A binder for this site on a putative oxidoreductase from Actinomycetes faced a problem of mixed chemistry. The site combined a stretch of β-strands bearing leucine, isoleucine and valine with loops and a helix that offered aromatic, polar and charged groups. Covering the nonpolar patches meant also accommodating the polar groups beside them.

Target sequence: MMTVYDSALTMEETTLRDAMSRFATGVSVVTVGGEHTHGMTANAFTCVSLDPPLVLCCVARKATMHAAIEGARRFAVSVMGGDQERTARYFADKRRPRGRAQFDVVDWQPGPHTGAPLLSGALAWLECEVAQWHEGGDHTIFLGRVLGCRRGPDSPALLFYGSDFHQIR

Starting binder, 64 residues: MDDDFLSKEQLAAIVEHALLAAALFDGDDISEETRKEMERTVFKVASLIERLQEERRRERERGQ

Predicted starting complex, target first:
Amino acid sequence: MMTVYDSALTMEETTLRDAMSRFATGVSVVTVGGEHTHGMTANAFTCVSLDPPLVLCCVARKATMHAAIEGARRFAVSVMGGDQERTARYFADKRRPRGRAQFDVVDWQPGPHTGAPLLSGALAWLECEVAQWHEGGDHTIFLGRVLGCRRGPDSPALLFYGSDFHQIR
Amino acid sequence: MDDDFLSKEQLAAIVEHALLAAALFDGDDISEETRKEMERTVFKVASLIERLQEERRRERERGQ
Repeated sequence: MMTVYDSALTMEETTLRDAMSRFATGVSVVTVGGEHTHGMTANAFTCVSLDPPLVLCCVARKATMHAAIEGARRFAVSVMGGDQERTARYFADKRRPRGRAQFDVVDWQPGPHTGAPLLSGALAWLECEVAQWHEGGDHTIFLGRVLGCRRGPDSPALLFYGSDFHQIR
Repeated sequence: MDDDFLSKEQLAAIVEHALLAAALFDGDDISEETRKEMERTVFKVASLIERLQEERRRERERGQ
């Protein structure tokens, strides 16, 4: 006798949070230089237009980065490679130092357009000026106009999946 | 002519996804009130992006 399952009998119900954790994203570190120097790991970064060149990132209103971007009106994005998981975890850690001291433990160079730290070894770097920002609940969408972008070394990407970091081979 | 690869609905979905991804990464709960605010903001941002793309298209048509 063959047992027939429908999808409802074999699937486990779950929350939207858990279901969305199954959607992999890349990982970036958003940085600001100057008076407001700060870095923060984010997965909510995406390109939304090639011409004009527009990106966005979403930043919690409570995060130090929110005030930093508002103050600087410029930011950079370092797209993390798989060998940079430790760096990504560091810039997500709330216990990290504040200000420029944050960057004492990583290799970086100031971006030519923004002065913001560009993390050495990243897959790519983008430098942006804030075009506009909009509050969307507990997060603000910062729409950035790309001032310049550069390609880094070829290596596997760092992914965020299942609420943890993974790398592509 | 610009055969847009992303419709307004696709742009709105990308923006909404980015907001949800940020909230989930930060470990935040998403209340009904927050979700409604997200929906309003998503529409505003998608409309802004469309306006900026339209302005750029008009510039290209003028030979800029």

The binder met this surface with two helices and the loop between them. Every structure and outcome described here came from computation rather than measurement.

Trial 1 made Q53N in the binder's second helix, where the glutamine lay against target S49 and hydrogen-bonded to it. The variant ranked far lower than the starting design, and no reliable bound structure emerged. Asparagine keeps the amide but is one methylene shorter and less suited to a helix, so it may have fallen short of the serine.

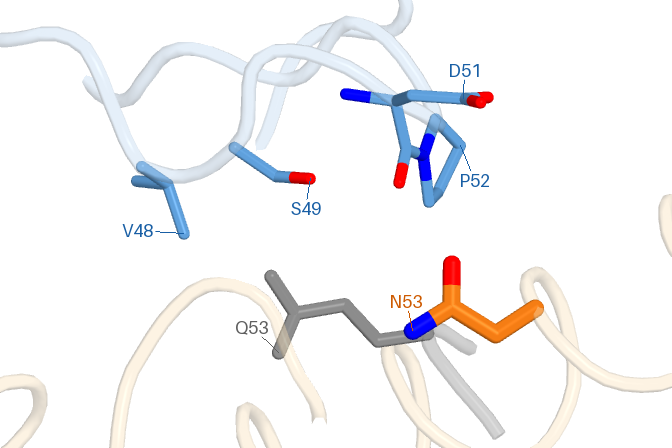
Binder Q53N near target V48, S49, D51 and P52, with the old side chain gray, the new one orange and target residues blue. Dashes in these pictures mark polar contacts in a single prediction; some don't hold up in repeat predictions, and the text doesn't count them.

Trial 2 combined E37T, M38S, L48H and R56M in the same helix. E37 lay against target G137, close to the like charge of E135, and M38 grazed G136. L48 rested on target Q132 and L143, while R56 lay across D51 and P52, forming a salt bridge with the aspartate. The combination was a much poorer predicted binder and could not be placed with confidence. It changed charge, packing and helix propensity together, so no single mutation could be blamed.

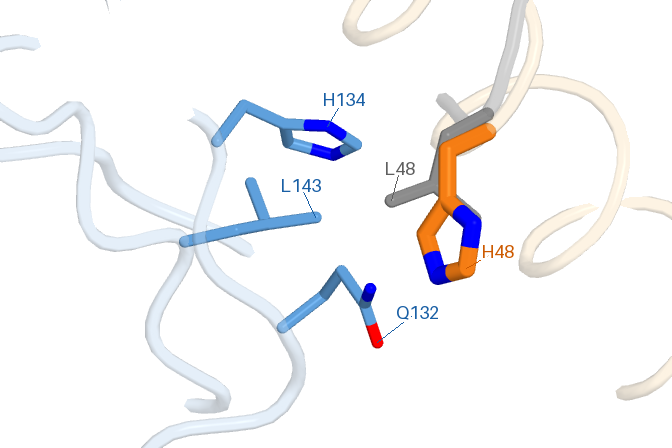
Binder L48H beside target Q132, H134 and L143.

In trial 3, I49W replaced an isoleucine of the second helix that sat against target V48 and L143. Predicted binding was far weaker, with no dependable model of the complex. Tryptophan is also hydrophobic, but its rigid indole was probably too large for the space between the helix and the target's strands.

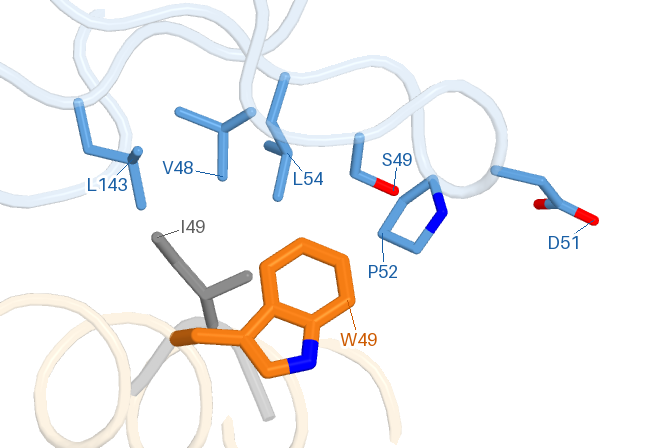
Binder I49W among target V48, S49, D51, P52, L54 and L143.

Trial 4 introduced D26P at the end of the first helix, where the aspartate hydrogen-bonded to target H139. The variant came out behind in the prediction, and its position on the target was uncertain. Proline cannot make that side-chain bond and also restricts the backbone, and either effect could have been responsible.

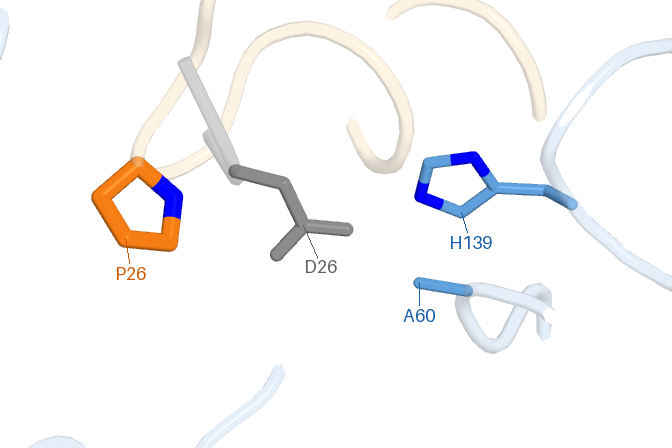
Binder D26P near target A60 and H139.

Trial 5 tested R60L near the far end of the second helix, where the arginine formed a salt bridge with target D51. The ranking was essentially unchanged, and the mutation was not kept. Leucine only brushed D51, while binder Q53 gained contact with target P52. A peripheral salt bridge often contributes little because water solvates both charges well, and binder R56 was still available to pair with the aspartate.

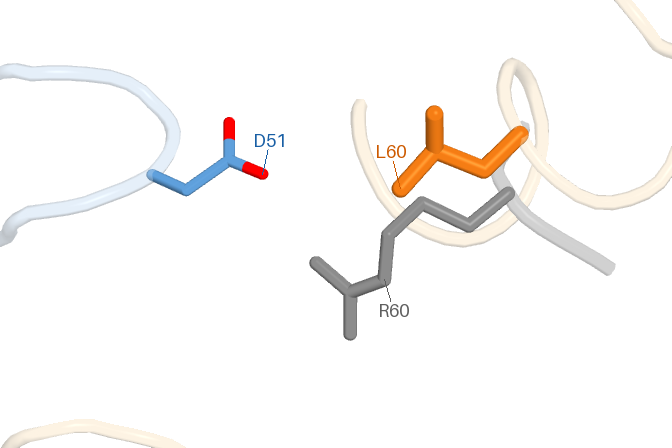
Binder R60L beside target D51.

In trial 6, A21I enlarged an alanine of the first helix that lightly touched target N43. This design ranked far lower and yielded no trustworthy complex. The alanine's slight contact need not have meant spare room: if the helix ran close to the target here, a bulky, β-branched side chain would have forced them apart.

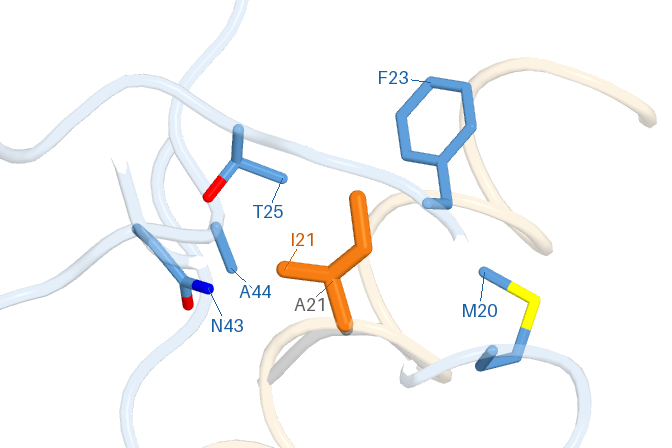
Binder A21I near target M20, F23, T25, N43 and A44.

Trial 7 made A23S, at an alanine of the first helix that skimmed target R17 and H139. The prediction was about level, so the starting design remained the best design so far. Serine made the same faint contacts, suggesting that its hydroxyl was tolerated but found no useful partner.

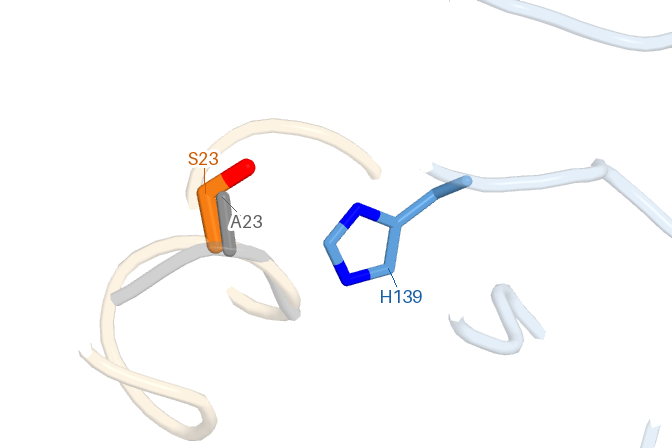
Binder A23S beside target H139.

Trial 8 reversed a charge with E37K, at the binder glutamate that lay against target G137 and near E135. The variant was predicted to bind far more weakly, and no convincing complex was obtained. Simple electrostatics would have favored lysine beside E135, so the contacts did not explain the result. One possibility was that the glutamate supported the binder's own fold.

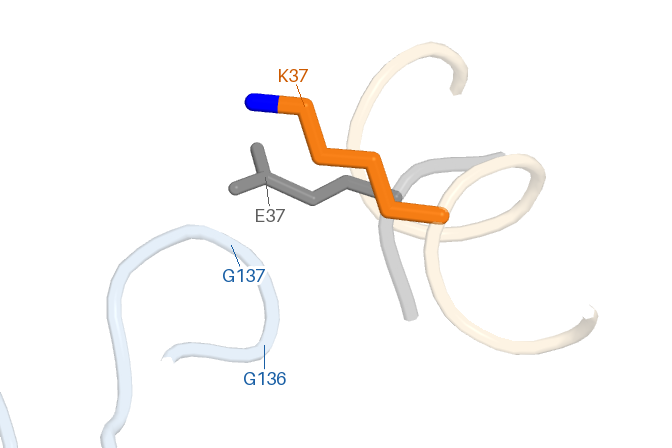
Binder E37K near target G136 and G137, with the variant laid onto the earlier design's pose.

In trial 9, H17Q replaced a histidine of the first helix that leaned on target F23. The variant ranked higher and became the best design so far. Glutamine kept the contact with F23, and in the other helix binder Q53 gained contact with target P52. A flexible side chain may have settled against the phenyl ring more easily than the imidazole did, although the contacts changed too little to establish a cause.

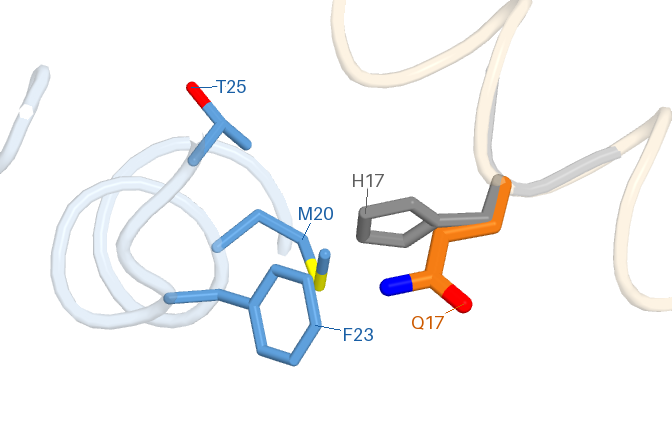
Binder H17Q near target M20, F23 and T25.

Trial 10 applied Q17Y, L19R, T41N and L52Q to that design. Binder Q17 touched target F23, L19 covered C58 and I141, and L52 rested on L54. Binder T41 lay along target H134, E135 and G136 and hydrogen-bonded to the backbone of E135. The set came out far behind in the prediction, without a credible bound structure. Placing arginine's charge on a nonpolar patch was a plausible cause, but the other mutations could equally have contributed.

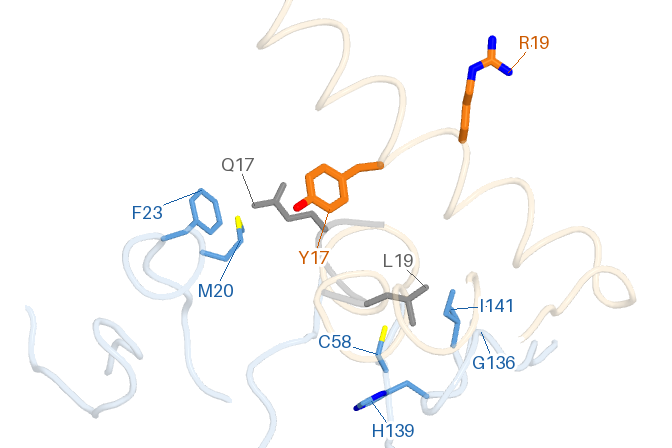
Binder L19R and Q17Y near target M20, F23, C58, G136, H139 and I141, with the variant laid onto the earlier design's pose.

Trial 11 made L24Q late in the first helix, where the leucine lay against target R17 and M20. The variant was predicted to bind more tightly and took over as the best design so far, now carrying H17Q and L24Q. Glutamine stayed against target M20, gave up R17 for S21, and hydrogen-bonded to S163. Backbone hydrogen bonds also appeared between binder A21 and target N43, and between binder G27 and target R17. Glutamine probably suited this mixed surface because its methylenes could cover methionine while its amide reached a hydroxyl that leucine could not satisfy.

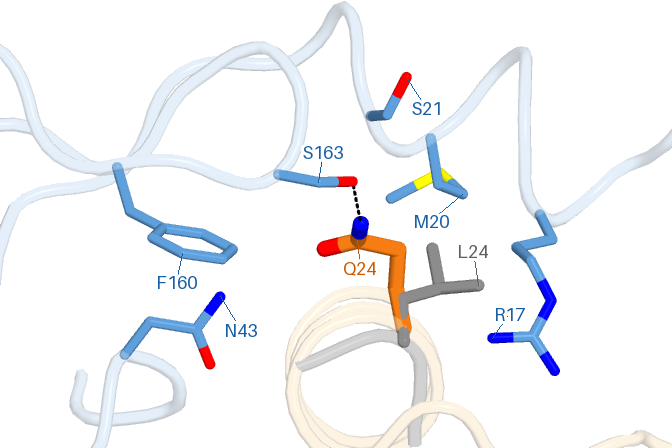
Binder L24Q among target R17, M20, S21, N43, F160 and S163.

Trial 12 brought together L19P, A23S, G27A and I49Q. Binder L19 covered target C58 and I141, A23 grazed H139, G27 in the loop made its backbone bond to R17, and I49 sat on V48 and L143. The result was a far poorer predicted binder that could not be positioned reliably. A23S alone had been harmless in the starting design, which cast suspicion on the others. Proline could have broken the helix, alanine could have strained the loop, and glutamine put an amide on a hydrophobic patch, but these effects were not separated.

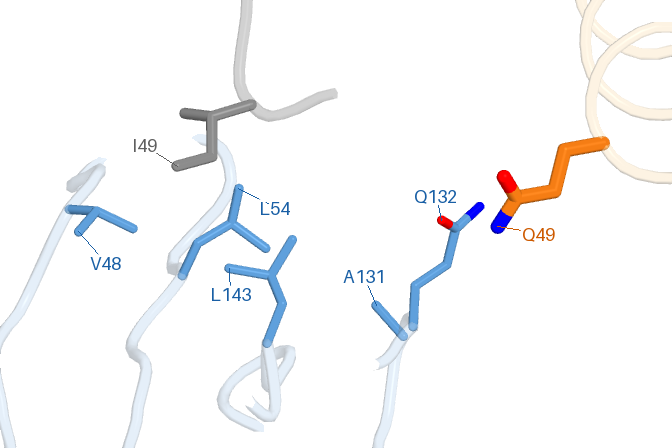
Binder I49Q near target V48, L54, A131, Q132 and L143, with the variant laid onto the earlier design's pose.

In trial 13, F25I replaced the phenylalanine of the first helix that nestled against target T41, N43 and F160. The design ranked far lower, and the modelled complex became unreliable. Isoleucine preserved hydrophobicity but lacked the ring's reach and flat face, which suggested that this recess needed a particular shape and perhaps an aromatic partner for F160.

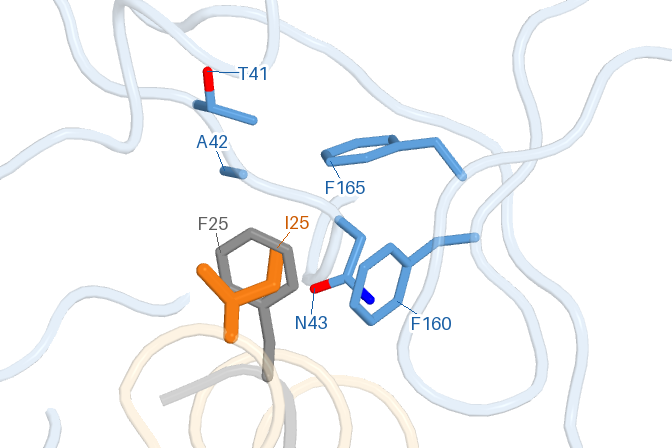
Binder F25I among target T41, A42, N43, F160 and F165.

Trial 14 tested A18Q, at an alanine of the first helix in light contact with target A44, L56 and C58. Predicted binding hardly moved, and the alanine was retained. Glutamine pressed against target A44, T46 and L56 and hydrogen-bonded to the backbone of F45, while binder G27 lost its bond to target R17. That loss, or the cost of stripping water from an amide, may have offset the new contacts.

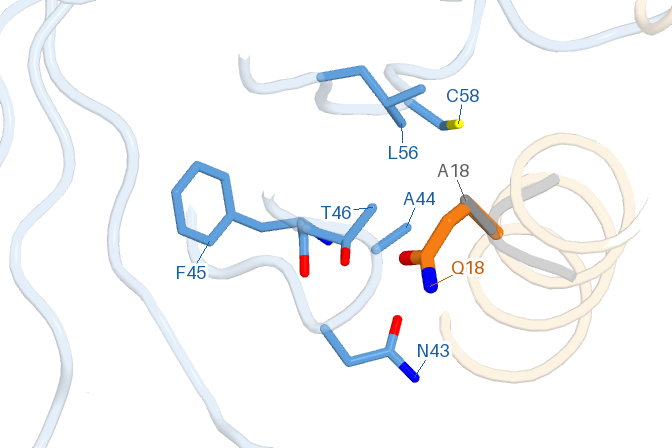
Binder A18Q near target N43, A44, F45, T46, L56 and C58.

Trial 15 made I49V, trimming the binder isoleucine that sat on target V48 and L143. The two designs ranked about equally, and isoleucine stayed. Valine kept those contacts and added target L54, while binder L11 and I14 gained contact with target V48 and T46, respectively. Taken with the tryptophan result, this suggested a position suited to a compact aliphatic side chain, with more tolerance for shrinking than for a large increase in size.

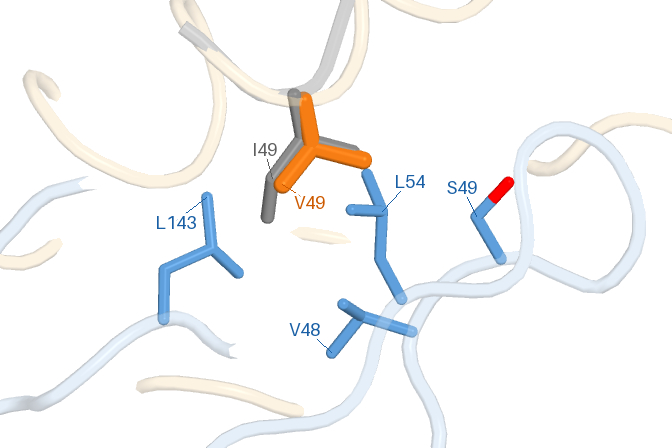
Binder I49V near target V48, S49, L54 and L143.

In trial 16, R56A removed the binder arginine that lay on target D51 and P52 and paired with the aspartate's charge. The variant came out even in the prediction and was not adopted. Alanine touched only P52. As with R60L, one arginine seemed dispensable, perhaps because the other could still serve D51. This also made the lost salt bridge an unlikely sole explanation for trial 2.

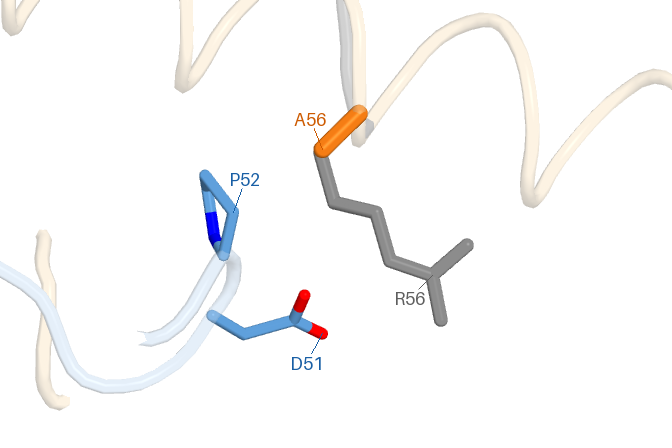
Binder R56A beside target D51 and P52.

Trial 17 introduced L52A, at the leucine of the second helix that rested on target L54. The ranking held roughly steady, leaving the best design so far in place. Alanine only skimmed target P52 and L54, while binder L48 shifted from target L143 to H134 and binder E37 came near E135 again. The leucine's contact apparently contributed little, or the helix compensated by resettling.

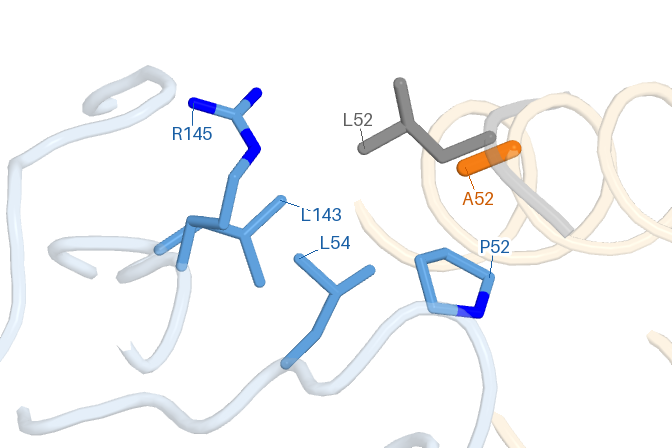
Binder L52A near target P52, L54, L143 and R145.

Trial 18 combined A21S, D28S, K36R and L48V. Binder A21 made a backbone hydrogen bond with target N43, and D28 in the loop made one with R17 while lying near the like charge of D138. K36 had no lasting contact with the target, and L48 rested on Q132 and L143. The combination was a better predicted binder, and all four mutations were kept. Both serines preserved the backbone bonds, R36 likewise made no lasting contact, and the new valine touched Q132 but not L143. Relief of the repulsion with target D138 was a plausible benefit, and serine at position 21 was small enough to fit where isoleucine apparently had not. No mutation was tested alone, however, so the gain belonged to the group.

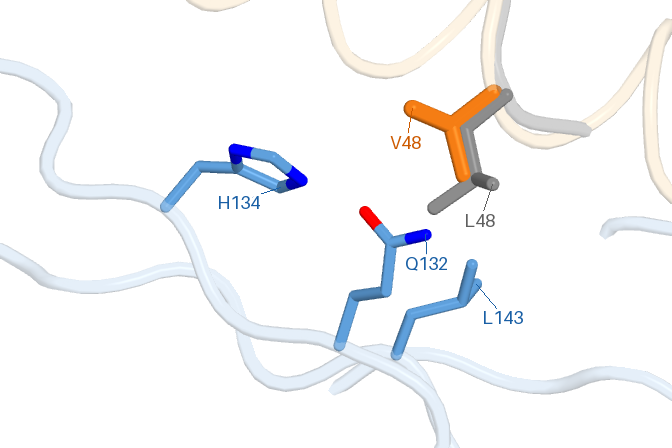
Binder L48V beside target Q132, H134 and L143.

That design was the best overall. It carried H17Q, A21S, L24Q, D28S, K36R and L48V, ranked far higher than the starting design, and had a confidently predicted interface.

Final binder: MDDDFLSKEQLAAIVEQALLSAAQFDGSDISEETRREMERTVFKVASVIERLQEERRRERERGQ

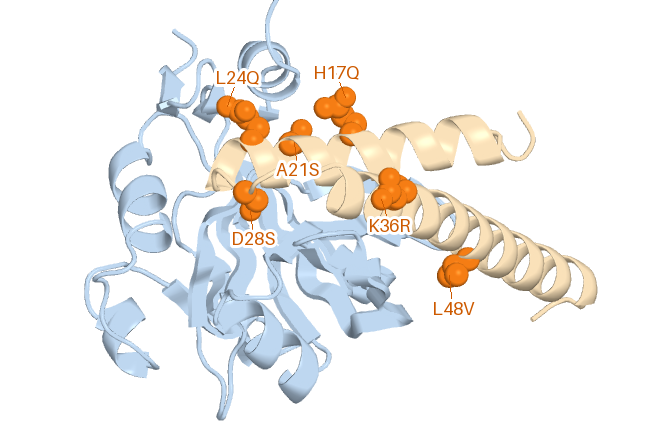
The whole final complex, with the target pale blue, the binder pale orange and the side chains that differ from the start as orange spheres.

Against this target, the predictions favored close-fitting nonpolar contacts bordered by well-placed polar groups. On the binder's first helix, they favored an aromatic ring at position 25 against target F160 and F165, glutamine at 17 against F23, and glutamine at 24 spanning M20, S21 and S163. A small residue suited position 21 beside target N43, and aspartate at 26 supplied a hydrogen bond to H139. On the second helix, the predictions favored isoleucine or valine at 49 against target V48 and L143, glutamine at 53 reaching S49, and glutamate over lysine at 37.

Binder V15, L19 and V45 covered the hydrophobic strand surface around target L56, C58 and I141, and binder T41 bonded to the backbone of E135, although none was tested alone. A neutral residue at 28, near target D138, had support only as part of a group. Positions 18, 23, 52, 56 and 60 each tolerated a single substitution without predicted gain. The changes to avoid, according to the predictions, were bulk at 21 or 49, loss of the ring at 25, proline at 26, lysine at 37 and a shorter amide at 53.